The target is a phosphoribosylpyrophosphate synthetase from Fulvivirga, or possibly one domain of it: MSKHDLHTVVEVLNTLKKEGFKDDFEFSNHSLKRVGQSKPYKVSEVEVVDEFRFEGETNPSDSSILYALKTEDGKKGTLIDSYGPQSNVELQNFIKEAS

The starting design is a nanobody: QVQLVESGGGLVQPGGSLRLSCAASGSSSKRKIRGWYRQAPGKQRELVAHISKLGVTRYADSVKGRFTISRDNAKNTVYLQMNSLKPEDTAVYYCNEAKPGNYYLNYSGDDEDDSWGQGTQVTVSS

Structure prediction before any mutation:
């Protein structure tokens, strides 16, 4: 158990929002975007600042990863990815290249 | 492998200032976090500050308002401006480069993929 792990996804999200990570990101149609915006980000425009892993409360297959992101156009925000049965391979490759 | 070289340490009076530099070679293709850690005699190594490539910074509470981390992309160099120095700031200061994985509370920096400099001594004494 890492000492930097927070108790819940909600607690980590609230901490990150207080630090200016206010945008929500999503990965769809082969690209990273801010929710509600159409601008796609290239991998070269995105920096993974931190990541947090969470186990499902009753089922490990409900686990998720929270990424804290900074973009070259100055946005800071978060992206949540599930890595059990709902894992997104394209997103994982994007994150690997942006890390 | 990245090579990290610290400089700028020395002896300074309380209330004085120092600027530490950490030059990196071979790191231009990496998107790692760079930071400064310090270790005083008999104490555990602790995070002082770190900065991401796109400028996201974090500071230990004990140095907020007195220390500023910055970077110069052209020189591939990270700086720590240390103002209003106190005797308790006396330590060996280490520069590092690490994968993202914890944000500002990752005080140890002991991931085996981290790269470390050799350290520079800062002594604050009258």
């Amino acid at each position: 158990m890492s000492k930097h792990d927070l108790h819940t996804v909600v607690e980590v999200l609230n901490t990150l929002k207080k630090e200016g990570f206010k945008d929500d990101f999503e990965f769809s149609n082969h690209s990273l975007k801010r929710v509600g915006q159409s601008k796609p980000y290239k991998v070269s425009e995105v920096e993974v600042v931190d990541e947090f892993r969470f186990e499902g409360e009753t089922n490990p297959s409900d686990s998720s990863i929270l990424y804290a992101l900074k973009t070259e156009d100055g946005k800071k925000g978060t992206l949540i990815d599930s890595y059990g049965p709902q894992s997104n391979v394209e997103l994982q490759n994007f994150i690997k290249e942006a890390s | 492998q990245v090579q990290l070289v610290e400089s700028g340490g020395g002896l300074v009076q309380p209330g004085g200032s120092l600027r530490l530099s950490c030059a990196a070679s071979g790191s231009s293709s990496k998107r790692k976090i760079r930071g400064w850690y310090r270790q005083a005699p008999g104490k555990q190594r602790e995070l002082v500050a770190h900065i991401s490539k796109l400028g996201v910074t974090r500071y230990a509470d004990s140095v907020k308002g007195r220390f500023t981390i910055s970077r110069d992309n052209a020189k591939n160099t990270v700086y720590l401006q240390m103002n209003s120095l106190k005797p308790e700031d006396t330590a060996v200061y280490y520069c590092n480069e690490a994968k993202p994985g914890n944000y500002y509370l990752n005080y140890s920096g002991d991931d085996e993929d981290d790269s470390w400099g050799q350290g520079t001594q800062v002594t604050v004494s009258s």

Every structure and outcome here comes from a structural model: likely, perhaps, but untested by experiment. Numbering runs sequentially along each chain, not by an antibody scheme.

The nanobody sits against an acidic target strand running from V46 to F52. In CDR2, S52 and the backbones of K53 and L54 hydrogen-bond to target E47. Binder L54 also rests against target K70, T71 and E72, and V56 against F21, V49 and K70. In CDR3, P100 covers target V48 and V49, and residues 101 to 103 make backbone hydrogen bonds to D50. Binder R58 and Y104 both reach target E19, while R31 in CDR1 lies against the target's C-terminus.

What does S52D do in CDR2? Predicted affinity falls. The serine hydrogen-bonds to target E47, whereas with aspartate the model cannot place the binder reliably. Repulsion between neighbouring carboxylates is a likely cause.

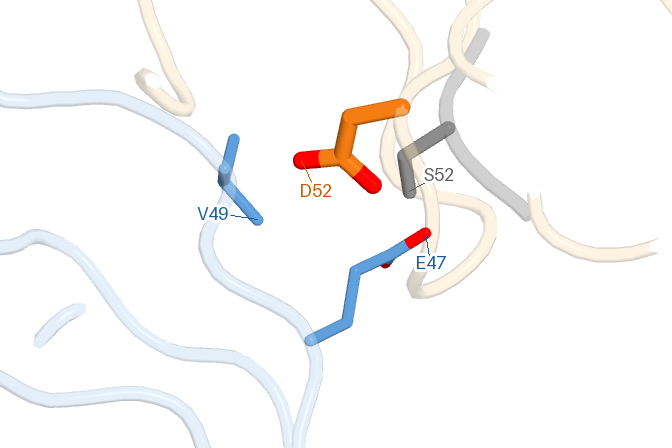
S52D laid onto the earlier pose near target E47 and V49, with the old side chain gray, the new one orange and target residues blue. Each close-up shows one of several predicted models, with close polar atoms joined by dashes; the discussion ignores those that don't recur across predictions.

How does Y103V fare in CDR3? It is predicted to be neutral, and the starting design stays. The tyrosine lies against target D50 and bonds to it through the backbone; valine keeps no consistent contact. The ring seems to contribute little here.

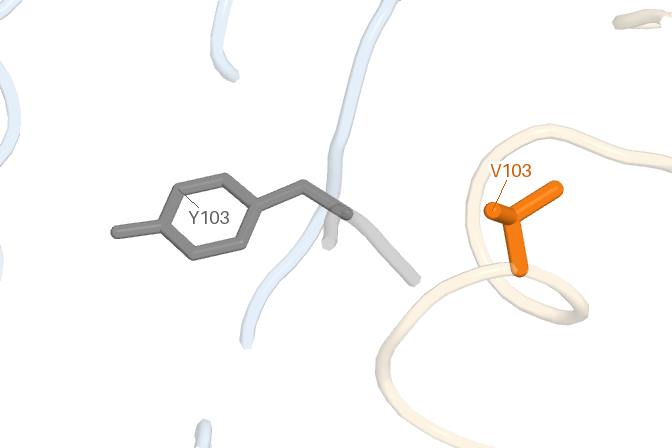
Y103V, with the old binder laid onto the new pose and no target residue close enough to draw.

What about L54Y with V56E, both in CDR2? Computed binding goes down. The leucine and valine cover the patch around target K70, and their replacements leave the pose uncertain. Tyrosine may be too bulky, or glutamate unwelcome beside nonpolar F21 and V49; the pair cannot be separated.

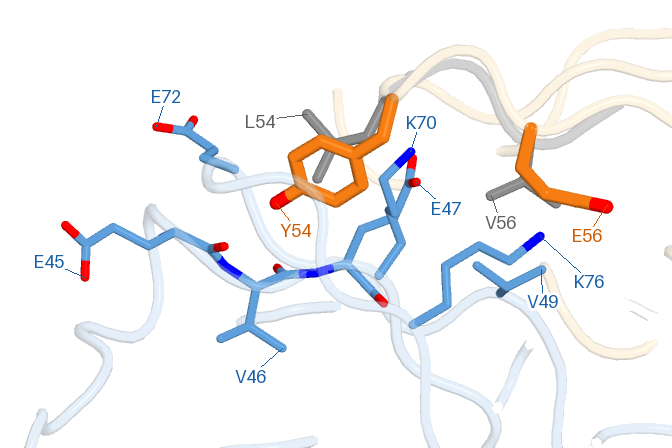
L54Y and V56E laid onto the earlier pose near target E47, V49, K70 and E72.

What happens with S52G in CDR2 and P100R in CDR3? The combination is predicted to be deleterious, and no dependable pose emerges. Glycine removes the hydroxyl that bonds to target E47, while arginine replaces a compact ring against V48 and V49 with a long, charged chain. Either could be responsible.

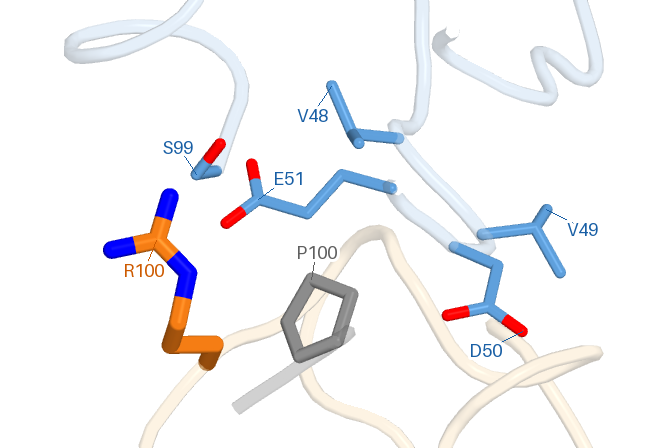
P100R laid onto the earlier pose near target V48, V49, D50 and E51.

Where do Y104F and Y107D take CDR3? Predicted affinity rises, and this candidate becomes the working design. The pose shifts. Y104 hydrogen-bonded to target E19, but F104 settles against T15, L16 and F52, with a backbone bond to D50. Y107 only grazed target K3, and D107 has no regular partner. Binder P100 moves from target V48 and V49 to S99, Y103 meets V49, and N102 loses its bond to D50. Burying the ring is a plausible gain, though the two changes share the credit.

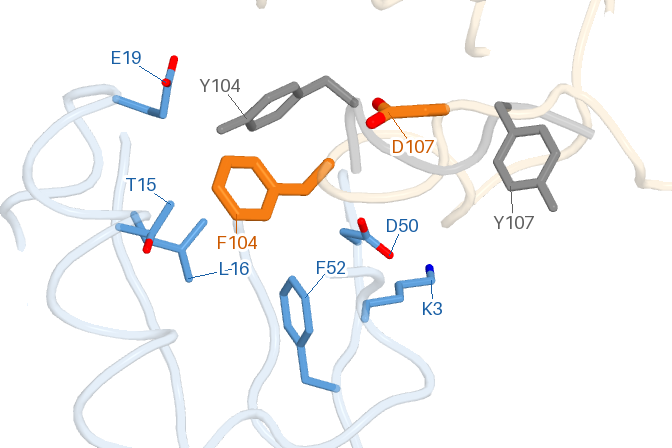
Y104F and Y107D with target K3, T15, L16, E19, D50 and F52.

What comes of K53R in CDR2 with Y103L in CDR3? Computed binding goes up, and both are carried forward. Arginine keeps lysine's backbone bond to target E47, lies along that residue, bonds to the V46 backbone and forms a salt bridge with E72. Leucine keeps tyrosine's contact with V49 and adds backbone bonds to V49 and D50. Meanwhile, binder F104 trades target T15 and F52 for F21 and V49, and R31 bonds to the S99 backbone. Both changes plausibly tighten the hold on the strand.

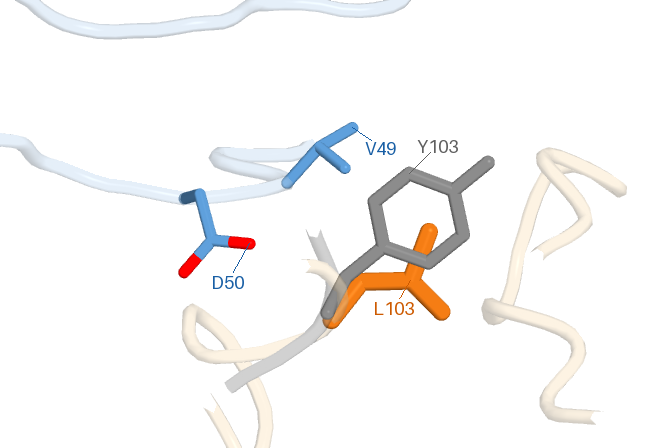
Y103L with target V49 and D50.

How does the design respond to R31E in CDR1 and R58A in CDR2? Predicted affinity falls sharply. R31 bonds to the backbone of target E97 and S99, and R58 by now to that of M1. Without them, the model finds no convincing placement. Losing these donors and adding negative charge near an acidic surface may both matter.

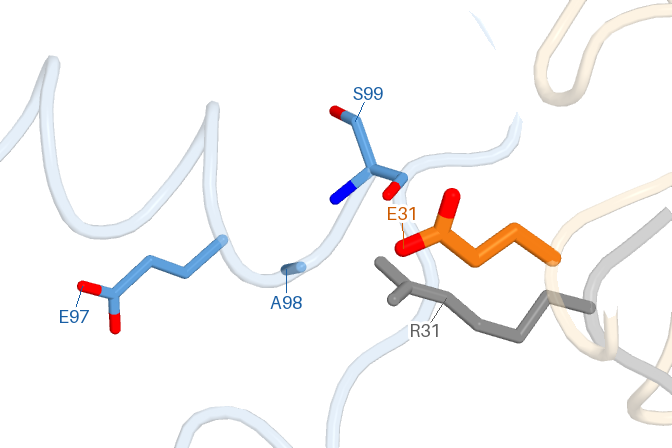
R31E laid onto the earlier pose near target E97, A98 and S99.

And R31K together with R53H? They are predicted to be strongly deleterious. K31 still bonds to the target's E97 backbone and touches A98 and S99, but loses the S99 bond. H53 retains only the backbone bond to E47, giving up V46 and the E72 salt bridge. The shorter, mostly neutral histidine is the likelier culprit, although it is not tested alone.

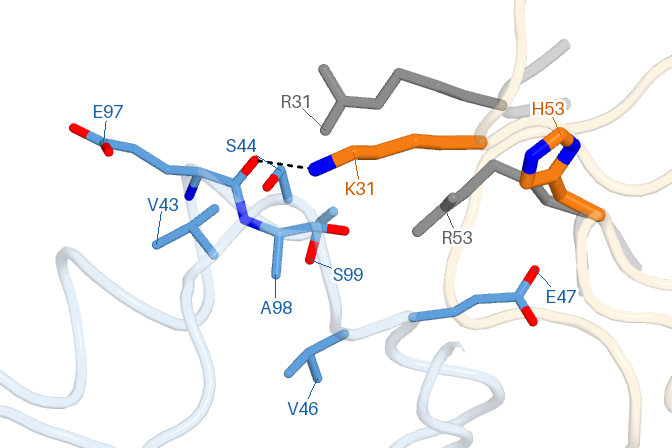
R31K and R53H with target V46, E47, E97, A98 and S99.

What does F104N do in CDR3? Computed binding goes down steeply. Phenylalanine nestles among target L16, E19, F21, V49 and D50, whereas asparagine touches only H4. Binder L103 loses its D50 bond and L105 its K3 contact. R58 leaves target M1 for a salt bridge with D50, close to the like-charged K3. A small polar side chain apparently cannot replace the ring as an anchor.

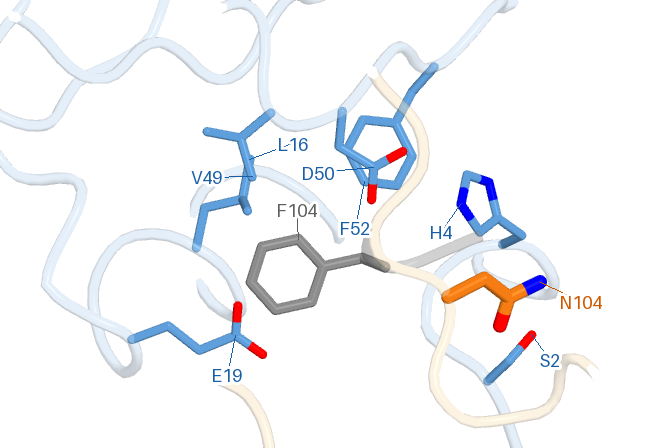
F104N with target H4, L16, E19, V49, D50 and F52.

How do tyrosines fare in CDR1 and CDR2, as R31Y and L54Y? Predicted affinity drops a long way. Arginine's bonds to the target's C-terminal backbone and leucine's fit among E47, K70, T71 and E72 give way to an unresolved pose. Both candidates carrying L54Y lose ground, which suggests crowding, but each includes another change.

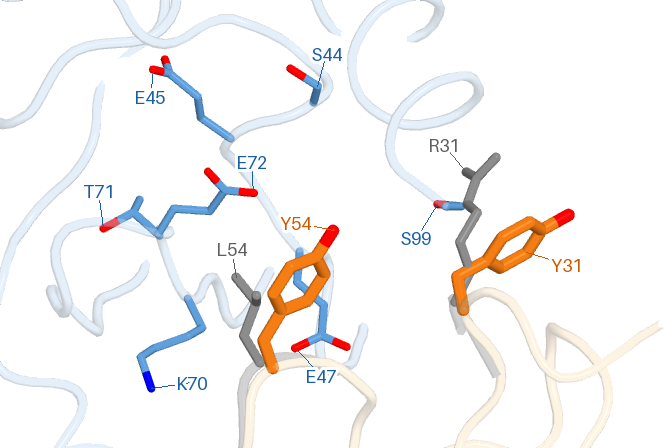
L54Y and R31Y laid onto the earlier pose near target E47, K70, T71, E72 and S99.

What is the effect of D107L in CDR3? It is predicted to be deleterious. Aspartate only brushes target K3, leucine makes no lasting contact, and binder R58 loses its bond to M1. These contacts explain little, though a loose attraction between aspartate and K3 may help.

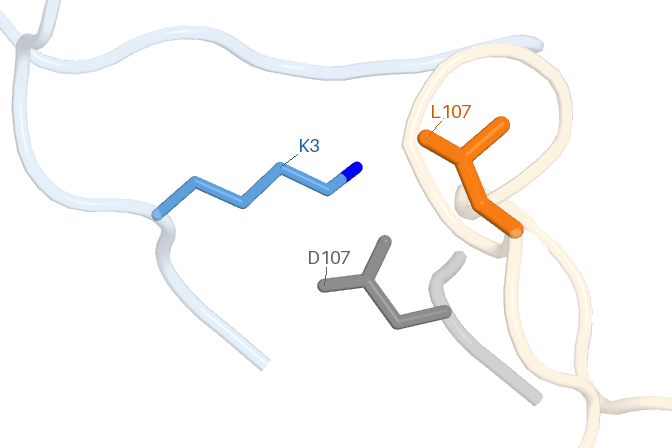
D107L with target K3.

What about L105G in the same loop? Computed binding goes up greatly, and glycine joins the working design. Leucine lay against target K3 and F52, with a backbone bond to D50; glycine merely skims K3 and D50. The gains appear among its neighbours: N102 bonds to target K3, F104 pairs backbones with K3, and D107 bonds to S2, although F104 leaves E19 and V49. Less bulk or more flexibility probably lets the loop meet the target's N-terminus.

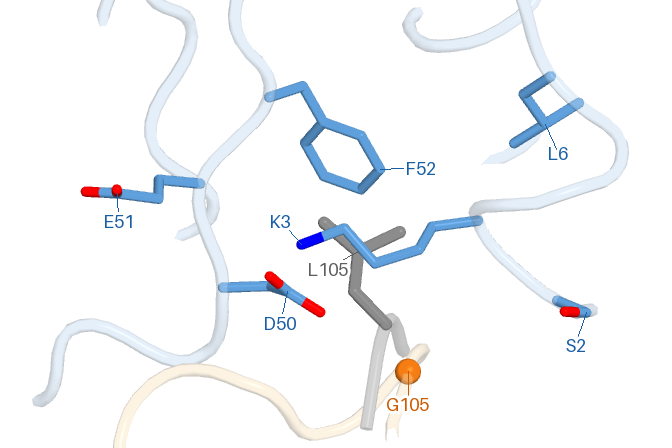
L105G with target S2, K3, D50 and F52.

What does F104Y do in this setting? Predicted affinity holds about level, so phenylalanine stays. Tyrosine keeps the contacts with target M1, L16 and D50 and the backbone bonds to K3 and D50, losing only F21. The site seems to need the ring and tolerate the hydroxyl.

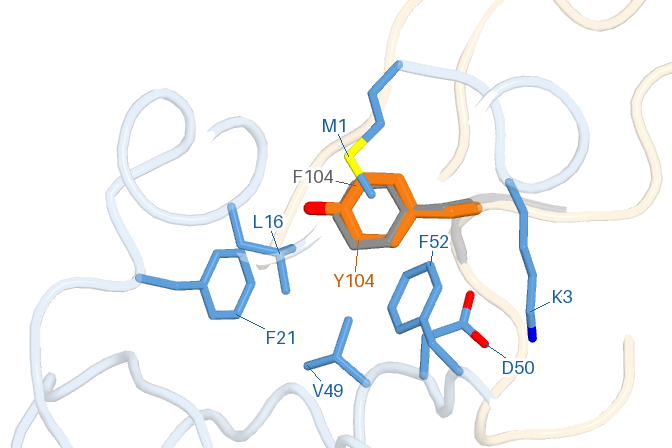
F104Y with target M1, K3, L16, F21 and D50.

What if F104Y comes with L54A in CDR2? Computed binding goes far down. The binder adopts a different pose: A54 leaves target E47 and the K70 patch for F21 and D50, while Y104 moves to target T8, V12 and F54. Since F104Y alone is neutral, the lost leucine is the probable cause, suggesting that it holds CDR2 in place.

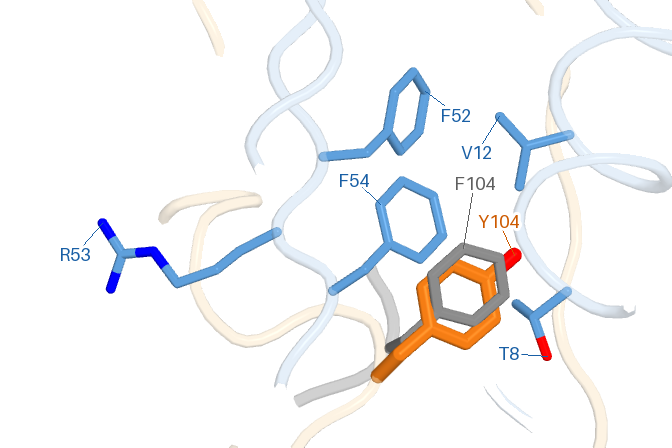
F104Y, with the old binder laid onto the new pose, near target T8, V12 and F54.

How do S29F in CDR1 and L103F in CDR3 fare? Predicted affinity falls. Position 29 has no consistent target contact before or after. F103 still touches target V49 and bonds to D50, but both it and N102 lose their backbone pairing with V49. New contacts from binder R31 to target E97, F104 to K3 and G105 to H4 apparently do not compensate. The ring may disturb the pairing, though S29F cannot be cleared.

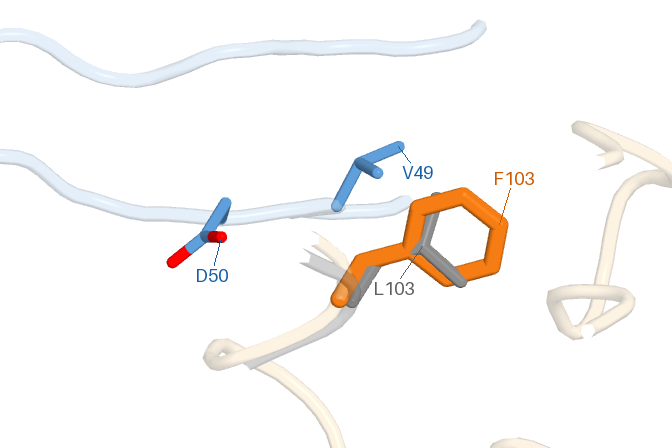
L103F with target V49 and D50.

What follows from V56I in CDR2 with G101E in CDR3? The pair is predicted to be highly deleterious. Valine fits among target F21, V49, K70 and K76, and glycine passes lightly over V48 to E51; after the changes, the binder has no reliable placement. Glutamate beside acidic D50 and E51 is a natural suspect, but isoleucine could also crowd its site.

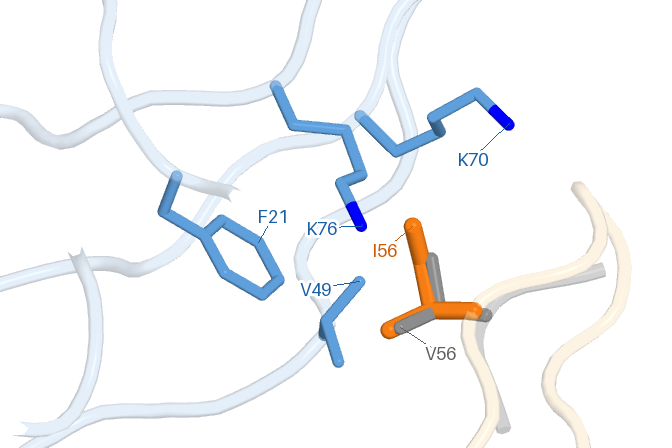
V56I laid onto the earlier pose near target F21, V49, K70 and K76.

The best design carries K53R, Y103L, Y104F, L105G and Y107D, and its predicted binding is far better than the start's, with a confidently modelled interface: QVQLVESGGGLVQPGGSLRLSCAASGSSSKRKIRGWYRQAPGKQRELVAHISRLGVTRYADSVKGRFTISRDNAKNTVYLQMNSLKPEDTAVYYCNEAKPGNLFGNDSGDDEDDSWGQGTQVTVSS

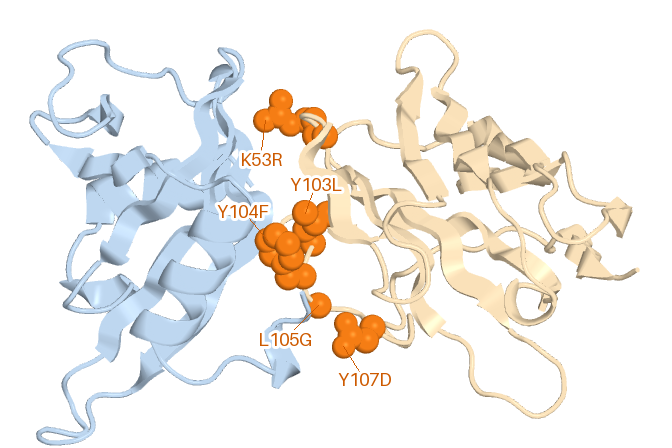
The final complex, with the target pale blue, the binder pale orange and side chains that differ from the start as orange spheres.

The predictions favor a binder that grips the target's acidic strand with both CDR2 and CDR3. In CDR2, that means serine at 52 and arginine at 53 for target E47 and V46, with leucine at 54 and valine at 56 covering the K70 patch. In CDR3, they favor N102 and L103 pairing with the target's V49 backbone, an aromatic ring at 104 against L16, glycine at 105, and aspartate at 107 near S2 and K3. Arginines at 31 and 58 hold the target's two ends.

They disfavor aspartate at 52, a small polar residue at 104, and leucine at 105 or 107. On the weaker evidence of paired changes, they also argue against shrinking or enlarging L54, replacing the arginines at 31, 53 or 58, and putting glutamate at 56 or 101.